# A nanobody against a TetR/AcrR family regulator

The target was a TetR/AcrR family transcriptional regulator from Alphaproteobacteria.

Target sequence: MNVHSTCMPPTIVPPQGQPKRGVETRMSIAPQHEPCTRERVVEAARQLFASRGFHQTAMSDLAETAGVSVGAIYRLFKGKAEIIQFIVESDSQLRISEIQTLADQVRSRSLPIRAALTQMMVLSLSEKNEALSFEILAEAHRNDAVACTITDMCRHFRGAFRCLAEAVNPQLTALQLDAAEELLLACAFGLGHRNLSAPRLGIADTTESAAQMIYAALNLQVSDPPTAGA

Starting nanobody, numbered sequentially along the chain: QVQLQESGGGSVQPGGSLTLSCAASGYTFSRYGMGWFRQAPGKENEGVAAITSSGLITTYADSVKGRFTISRDNAKDTVYLRMNSLKPEDTAIYYCASGGVFDLRPPRAEYWGQGTQVTVSS

Computed backbone of the complex, before any changes:
Amino acid sequence: MNVHSTCMPPTIVPPQGQPKRGVETRMSIAPQHEPCTRERVVEAARQLFASRGFHQTAMSDLAETAGVSVGAIYRLFKGKAEIIQFIVESDSQLRISEIQTLADQVRSRSLPIRAALTQMMVLSLSEKNEALSFEILAEAHRNDAVACTITDMCRHFRGAFRCLAEAVNPQLTALQLDAAEELLLACAFGLGHRNLSAPRLGIADTTESAAQMIYAALNLQVSDPPTAGA
Amino acid sequence: QVQLQESGGGSVQPGGSLTLSCAASGYTFSRYGMGWFRQAPGKENEGVAAITSSGLITTYADSVKGRFTISRDNAKDTVYLRMNSLKPEDTAIYYCASGGVFDLRPPRAEYWGQGTQVTVSS
Repeated sequence: MNVHSTCMPPTIVPPQGQPKRGVETRMSIAPQHEPCTRERVVEAARQLFASRGFHQTAMSDLAETAGVSVGAIYRLFKGKAEIIQFIVESDSQLRISEIQTLADQVRSRSLPIRAALTQMMVLSLSEKNEALSFEILAEAHRNDAVACTITDMCRHFRGAFRCLAEAVNPQLTALQLDAAEELLLACAFGLGHRNLSAPRLGIADTTESAAQMIYAALNLQVSDPPTAGA
Repeated sequence: QVQLQESGGGSVQPGGSLTLSCAASGYTFSRYGMGWFRQAPGKENEGVAAITSSGLITTYADSVKGRFTISRDNAKDTVYLRMNSLKPEDTAIYYCASGGVFDLRPPRAEYWGQGTQVTVSS
């Protein structure tokens, strides 16, 4: 039932009050922490699905790489597709939360707009596993459960992008916010999957330039001021 | 037409248990994460629990963690909230929502149920 959020032991972590900011939860793993069975299975799946492909990876390959029994995997996941669904949901939840936090920071003025848009683009271009992403998207065309999971996550991404666009320009109309969702989703997806296109710009120049262009697009005047007294 | 219908509310004494159900129709239930929200008299709507479309990830408000369990059955298009060890402060109208948020923020959910009353009093 509750297979994910309780994986962590009760906070043995070192010290200090945990000022919950700036912590890179996905990459901050200390070498001394013991991953639970689920974490080991998911990490093996990220590696093997990316390097060998989804269909070429057997459950026994996952078990061997993860250092667990096949039975232990089946107690957590009904099959490889559920492992993909879990990866999609958990990775998306983290990214969506980061985007929502950026929107909050713009709204509260604790982060300049340009910096927030740049950081959103950095999240989109963060080197994660592009090969894994393509394997997951290909499987979605052949597996309705995976497609359903992606559709649900995209709905939440659209909501987060809409919140950020609204924070950047509170004068946007509902129609303009609909368009902003499409623009931001397209930019995040396209830039996040660009490595095979032999891009000319490095990450820093790309994120800064894209942020500047997005800022301009969000501040375009869509309608003329009404004629005075019209 | 999309409908979310809650059931299972009622009155119980402190320490009692209830299970809420929310039956969904008119859309592809398995493509939506689901959430439970509640509103006590004179208070703002607050998130209680959320579950992803696959059912693989759940999130709980700190005030209910360890006492409440959200689950879903995609074959029956139904989401559940099992509530144990109920306290008077759990008294509220409970709403089922489609598209619930992972951090339990008030969601941009497309659909909301009508609500079901839960009353915990001696």

Every structure and outcome here was predicted, and none was measured.

## 1. R31K/L56F/T58S

R31K/L56F/T58S was a much poorer predicted binder than the starting sequence. In CDR1, lysine kept Arg31's contacts with target Cys148 and Arg155 but lost the salt bridge to Asp144. In CDR2, the bulkier Phe56 traded target Gln85 for Phe77, while position 58 made no lasting contact before or after. The pose shifted, and no single swap could be blamed.

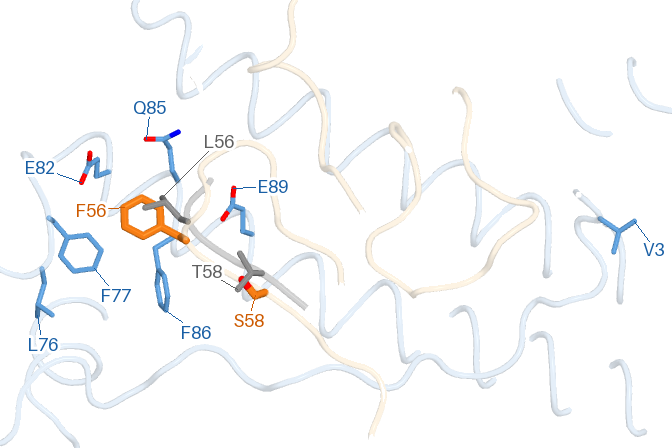
L56F and T58S with target Phe77, Glu82, Gln85 and Phe86, showing old side chains in gray, new ones in orange and target residues in blue. Only one of the repeated predictions is pictured each time, with dashes for its possible hydrogen bonds; the text follows the consensus of the predictions, so the two can differ.

## 2. Y32N/S54Y/R108Y

With Y32N/S54Y/R108Y, predicted binding was sharply reduced, and the mutant could not be placed reliably on the target. Binder Tyr32 had rested against target Arg155, Ser54 had hydrogen-bonded to Glu89, and Arg108 in CDR3 had lain against Gly159 and Cys163. A tyrosine ring may have been too large for the serine's place.

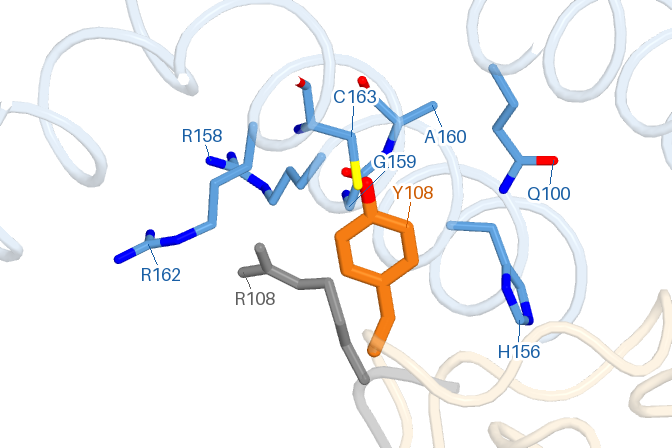
R108Y overlaid on the parent pose, with target Gly159 and Cys163.

## 3. I57L/F102I/R108E

I57L/F102I/R108E was a better predicted binder and became the parent sequence. In CDR2, Leu57 kept isoleucine's packing against target Phe86, Glu89 and Ser90 and also reached Gln93. In CDR3, Ile102 preserved phenylalanine's contacts with target Gln93, Ile96, Met153 and His156, adding a backbone hydrogen bond to Gln93. Glu108 made no persistent contact.

As the pose shifted, binder Leu56 gained a backbone hydrogen bond to target Arg38, while CDR1 lost polar links to Asp144, Asp152 and Arg155. A closer fit around Gln93 may have outweighed those losses.

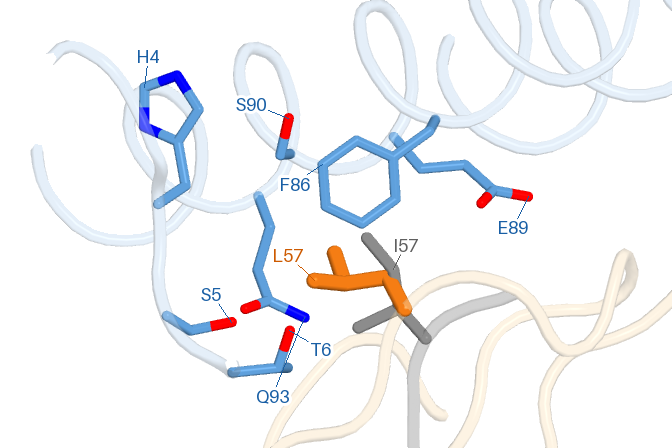
I57L with target Phe86, Glu89, Ser90 and Gln93.

## 4. Y32M

Y32M reduced predicted binding. The binder's tyrosine had packed against target Arg155, whereas methionine only grazed Arg155 and Asp152. Although binder Arg31 recovered its salt bridge in the shifted pose, a flexible chain was probably a poor substitute for a flat ring beside arginine.

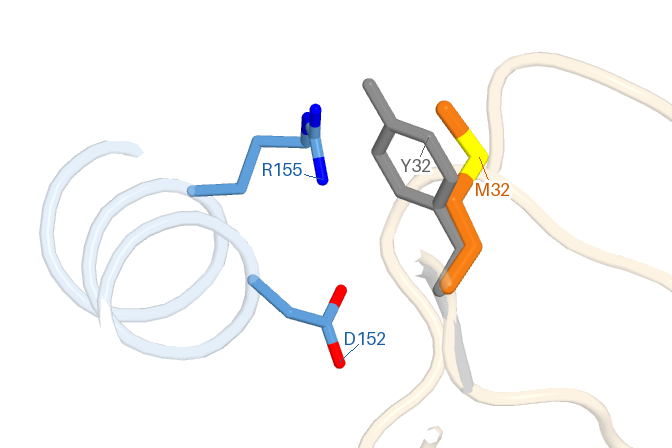
Y32M with target Asp152 and Arg155, the parent overlaid on the mutant pose.

## 5. L57Y/I102F

Predicted binding was greatly reduced by L57Y/I102F. Binder Tyr57 hydrogen-bonded to target Gln93 but gave up Phe86. The restored Phe102 touched the same residues as isoleucine, without the backbone bond to Gln93. Binder Thr59 and Asp103 also lost Gln93, suggesting that the two rings together disturbed the fit there.

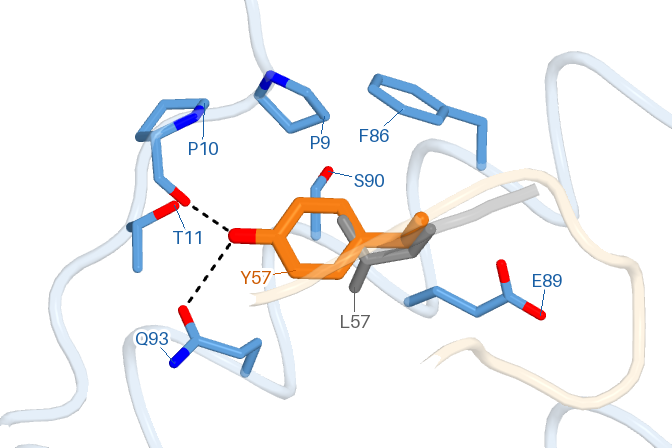
L57Y with target Phe86, Glu89, Ser90 and Gln93.

## 6. T52I/L57I/T58S

The T52I/L57I/T58S mutant was a far poorer predicted binder. In CDR2, Ile52 still touched target Glu89 but lacked the hydroxyl for threonine's hydrogen bond, Ile57 no longer reached Gln93, and position 58 still had no stable contact. Pressing a nonpolar group against a carboxylate was a plausible cost, though it was not tested alone.

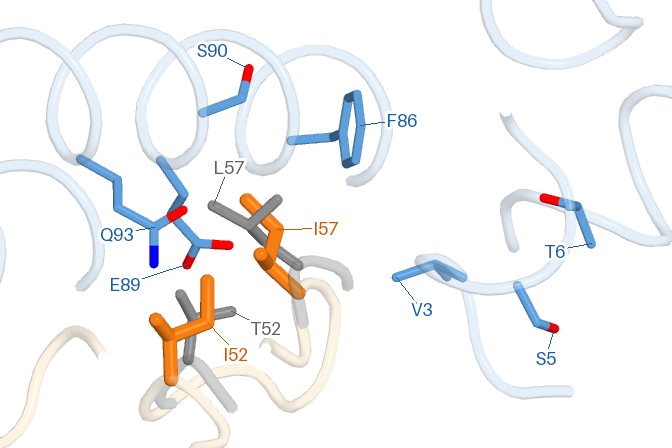
T52I and L57I with target Phe86, Glu89, Ser90 and Gln93.

## 7. G100L/R105G

G100L/R105G left predicted binding much reduced, with no trustworthy pose. In CDR3, Gly100 had sat at the edge of target His156, where leucine may have lacked room. Removing binder Arg105 also took away the side chain that had hydrogen-bonded to target Gln100 and formed a salt bridge with Asp104.

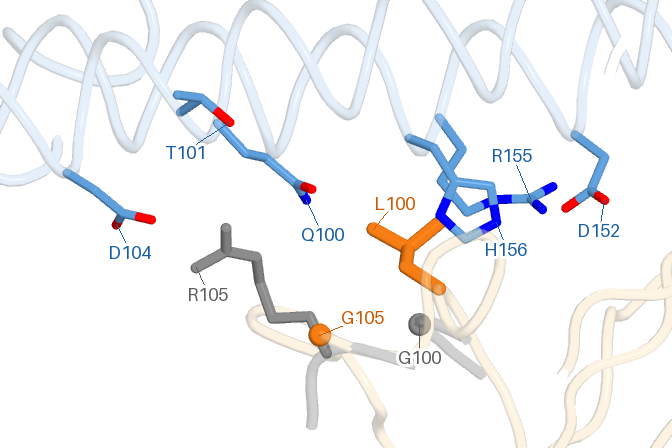
G100L and R105G overlaid on the parent pose, with target Gln100, Asp104 and His156.

## 8. I102N

I102N gave a poorer predicted binder. Isoleucine had spanned target Gln93, Ile96, Met153 and His156, but asparagine touched only Gln93 and lost the backbone hydrogen bond to it. This partly hydrophobic patch appeared to prefer a nonpolar side chain to an amide of similar size.

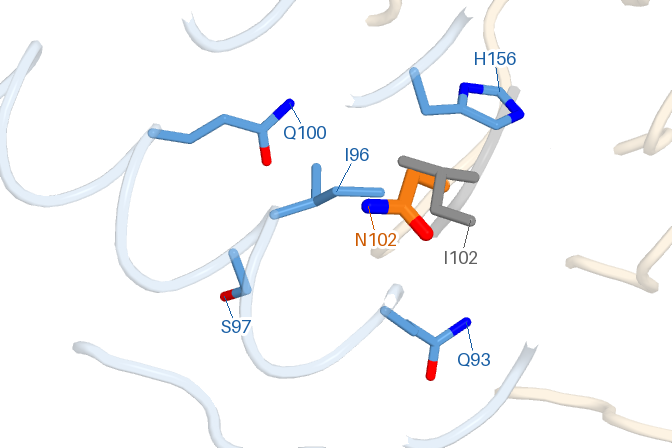
I102N with target Gln93, Ile96 and His156, the parent overlaid on the mutant pose.

## 9. G33R/G99R

For G33R/G99R, predicted binding was reduced. Where CDR1's Gly33 had only brushed target Asp152, arginine formed a salt bridge with it, hydrogen-bonded to Gln93 and packed against His156. Position 99 in CDR3 remained without a regular partner. Binder Ile102, however, lost Met153 and its bond to Gln93, so the added bulk may have displaced existing contacts.

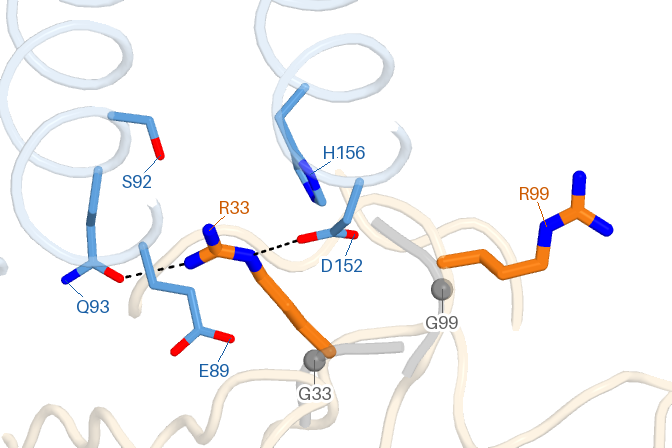
G33R and G99R with target Gln93, Asp152 and His156.

## 10. L56F/L57F/I102L

L56F/L57F/I102L was a poorer predicted binder and adopted a different pose. Binder Phe56 gained target Phe77 but lost Gln85 and the backbone bond to Arg38, while Phe57 kept leucine's partners. Of isoleucine's partners, Leu102 held only His156, now with a backbone hydrogen bond. Hydrophobic character alone evidently did not preserve the fit.

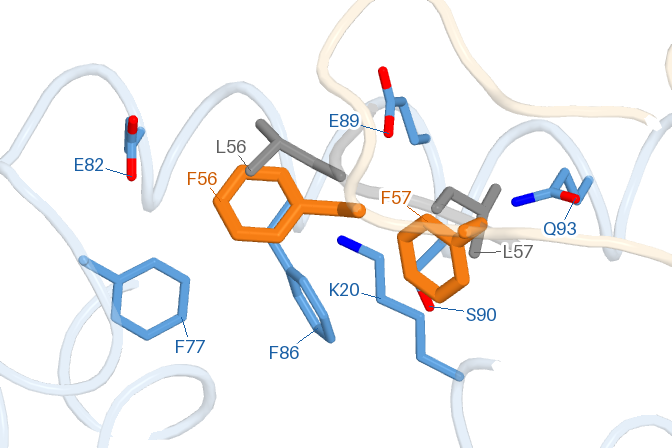
L56F and L57F with target Phe77, Glu82, Phe86, Glu89 and Gln93.

## 11. G33S

G33S improved predicted binding, and this mutant became the parent sequence. Glycine had scarcely met target Asp152, whereas serine hydrogen-bonded to it through both side chain and backbone. In the adjusted pose, binder Ser53 added a backbone bond to Asp152, and Arg31 regained its links to Asp144 and Arg155.

The Arg38 bond and some packing at Ser90 and Met153 of the target were lost. A small hydroxyl seemed well suited to engaging the carboxylate while letting neighboring residues approach.

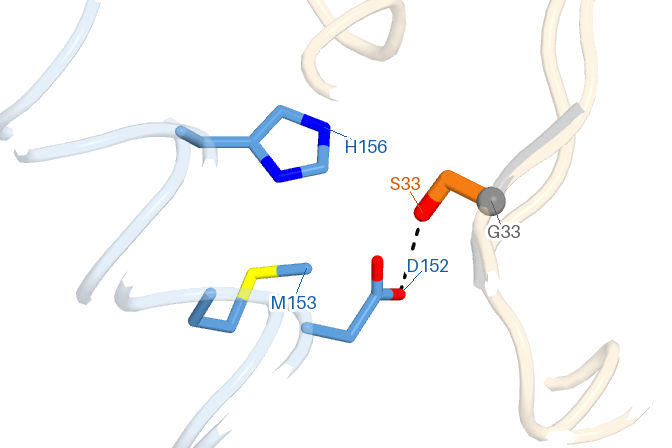
G33S with target Asp152, the parent overlaid on the mutant pose.

## 12. R31M/G100S

Predicted binding was improved by R31M/G100S, which was carried forward as the parent sequence. Binder Met31 gave up the salt bridge to target Asp144 but kept Cys148 and the backbone bond to Arg155, and added packing against Thr151. Ser100 turned glycine's glancing contact with target His156 into packing and hydrogen-bonded to the Arg155 backbone. Either swap could have supplied the gain, and the salt bridge was apparently dispensable.

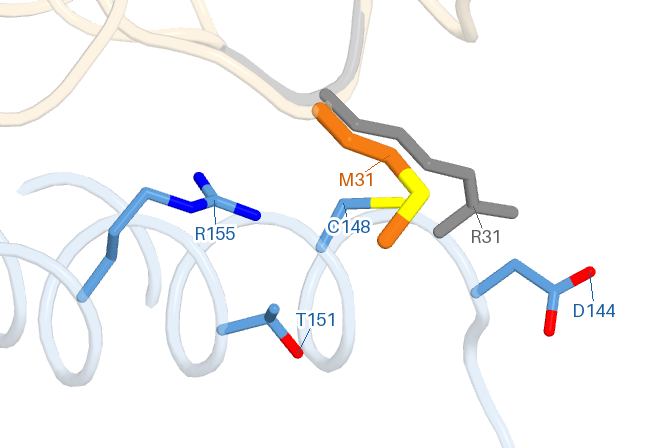
R31M with target Asp144, Cys148, Thr151 and Arg155.

## 13. G99Y

G99Y produced a much poorer predicted binder. Glycine had lightly touched target Asp152 and His156, whereas tyrosine packed against Arg155. The pose moved, breaking the hydrogen bonds from binder Ser100 to Arg155 and from Ile102 to His156. The ring probably cost CDR3 its close approach to this helix.

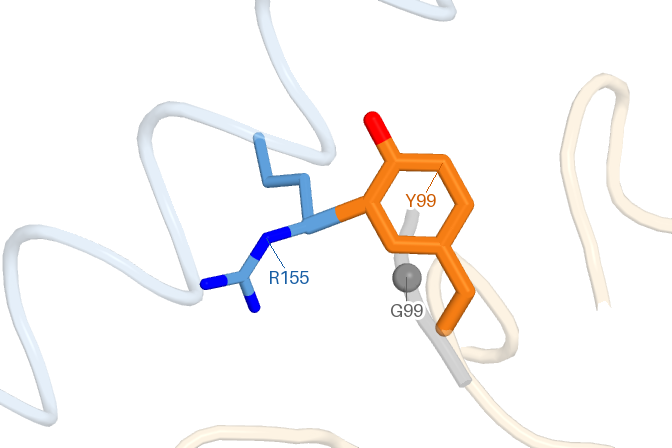
G99Y with target Arg155.

## 14. S53H/G99D/E110P

Under S53H/G99D/E110P, predicted binding was strongly reduced. Binder His53 exchanged serine's hydrogen bonds to target Asp152 for bonds to Thr149. Asp99 formed a salt bridge with target Arg155 but sat near the like-charged Asp152, and Pro110 lost glutamate's faint contact with Arg155. Binder Ser100 and Val101 lost their hydrogen bonds, consistent with CDR3 needing glycine at position 99.

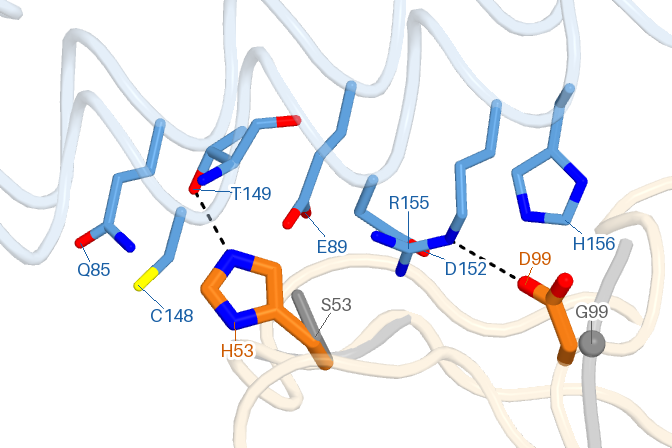
S53H and G99D with target Thr149, Asp152 and Arg155, the parent overlaid on the mutant pose.

## 15. S33H/S53F/S100K

S33H/S53F/S100K was a far poorer predicted binder, for which no dependable pose emerged. The binder's Ser33 and Ser53 had hydrogen-bonded to target Asp152, and Ser100 to the backbone of Arg155. Larger side chains presumably could not reproduce these short-range links.

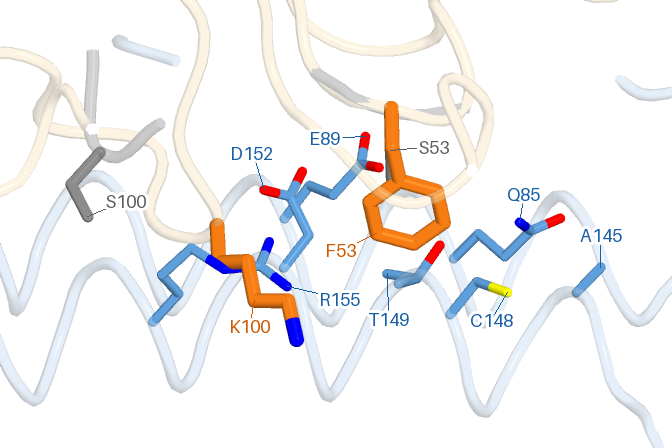
S53F and S100K overlaid on the parent pose, with target Asp152 and Arg155.

## 16. Y32I/L57I/R105G

The swaps Y32I/L57I/R105G markedly reduced predicted binding. Binder Ile32 still packed against target Arg155, and Ile57 traded Gln93 for Phe86 and Ser90. Gly105 lost arginine's packing against target Gln100 and its salt bridge to Asp104. That lost anchor was a likely contributor, although its effect was not isolated.

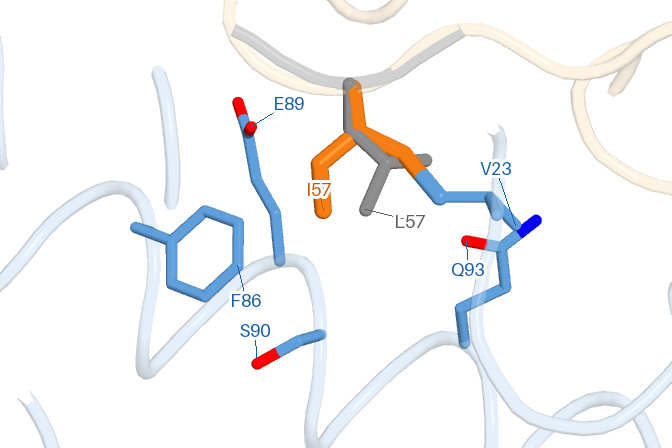
L57I with target Phe86, Glu89, Ser90 and Gln93, the parent overlaid on the mutant pose.

## 17. E108Y

With E108Y, predicted binding was essentially unchanged, and the parent sequence was retained. Glutamate had touched target Gly159, and tyrosine extended this contact to Gln100 and Cys163. Binder Asp103 also gained a hydrogen bond to the target Ser97 backbone. The contacts did not explain why these additions brought no benefit.

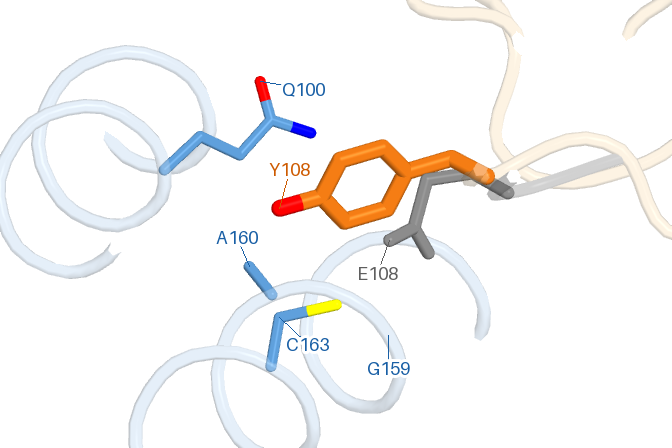
E108Y with target Gln100, Gly159 and Cys163.

## What the target wanted from a binder

The best design carried R31M/G33S/I57L/G100S/F102I/R108E and was a far better predicted binder than the start, with a confidently modelled interface.

Final sequence: QVQLQESGGGSVQPGGSLTLSCAASGYTFSMYSMGWFRQAPGKENEGVAAITSSGLLTTYADSVKGRFTISRDNAKDTVYLRMNSLKPEDTAIYYCASGSVIDLRPPEAEYWGQGTQVTVSS

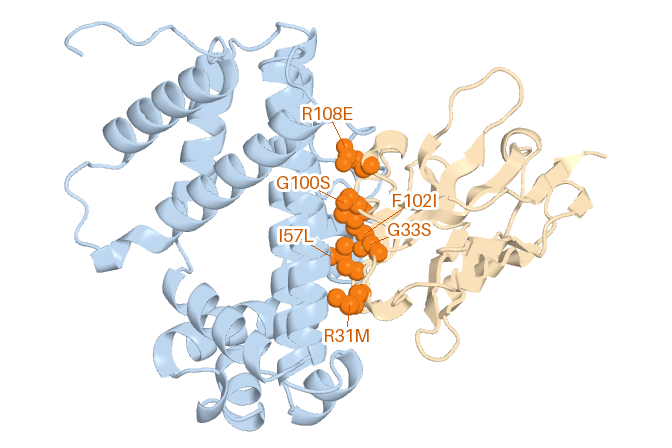
The whole final complex, with the target pale blue, the binder pale orange and side chains that differ from the start as orange spheres.

The predictions favored small hydroxyl side chains at close polar contacts: binder Ser33 and Ser53 at target Asp152, Thr52 and Ser54 at Glu89, and Ser100 at the Arg155 backbone. They favored aliphatic packing nearby, with binder Met31 against target Cys148 and Thr151, Leu56 against Glu82, Gln85 and Phe86, Leu57 against Glu89 and Gln93, and Ile102 against Gln93 and His156. Binder Tyr32 offered a ring to target Arg155, and Arg105 a positive charge to Asp104, while position 108 accepted glutamate or tyrosine.

Single swaps supported Ser33 most directly and argued against methionine at 32, tyrosine at 99 and asparagine at 102. Combined swaps further suggested avoiding bulk in place of the contact serines or Gly99, rings at 56 and 57, and loss of Arg105. Throughout, new contacts tended not to improve predicted binding when they displaced the short hydrogen bonds to the target's helices.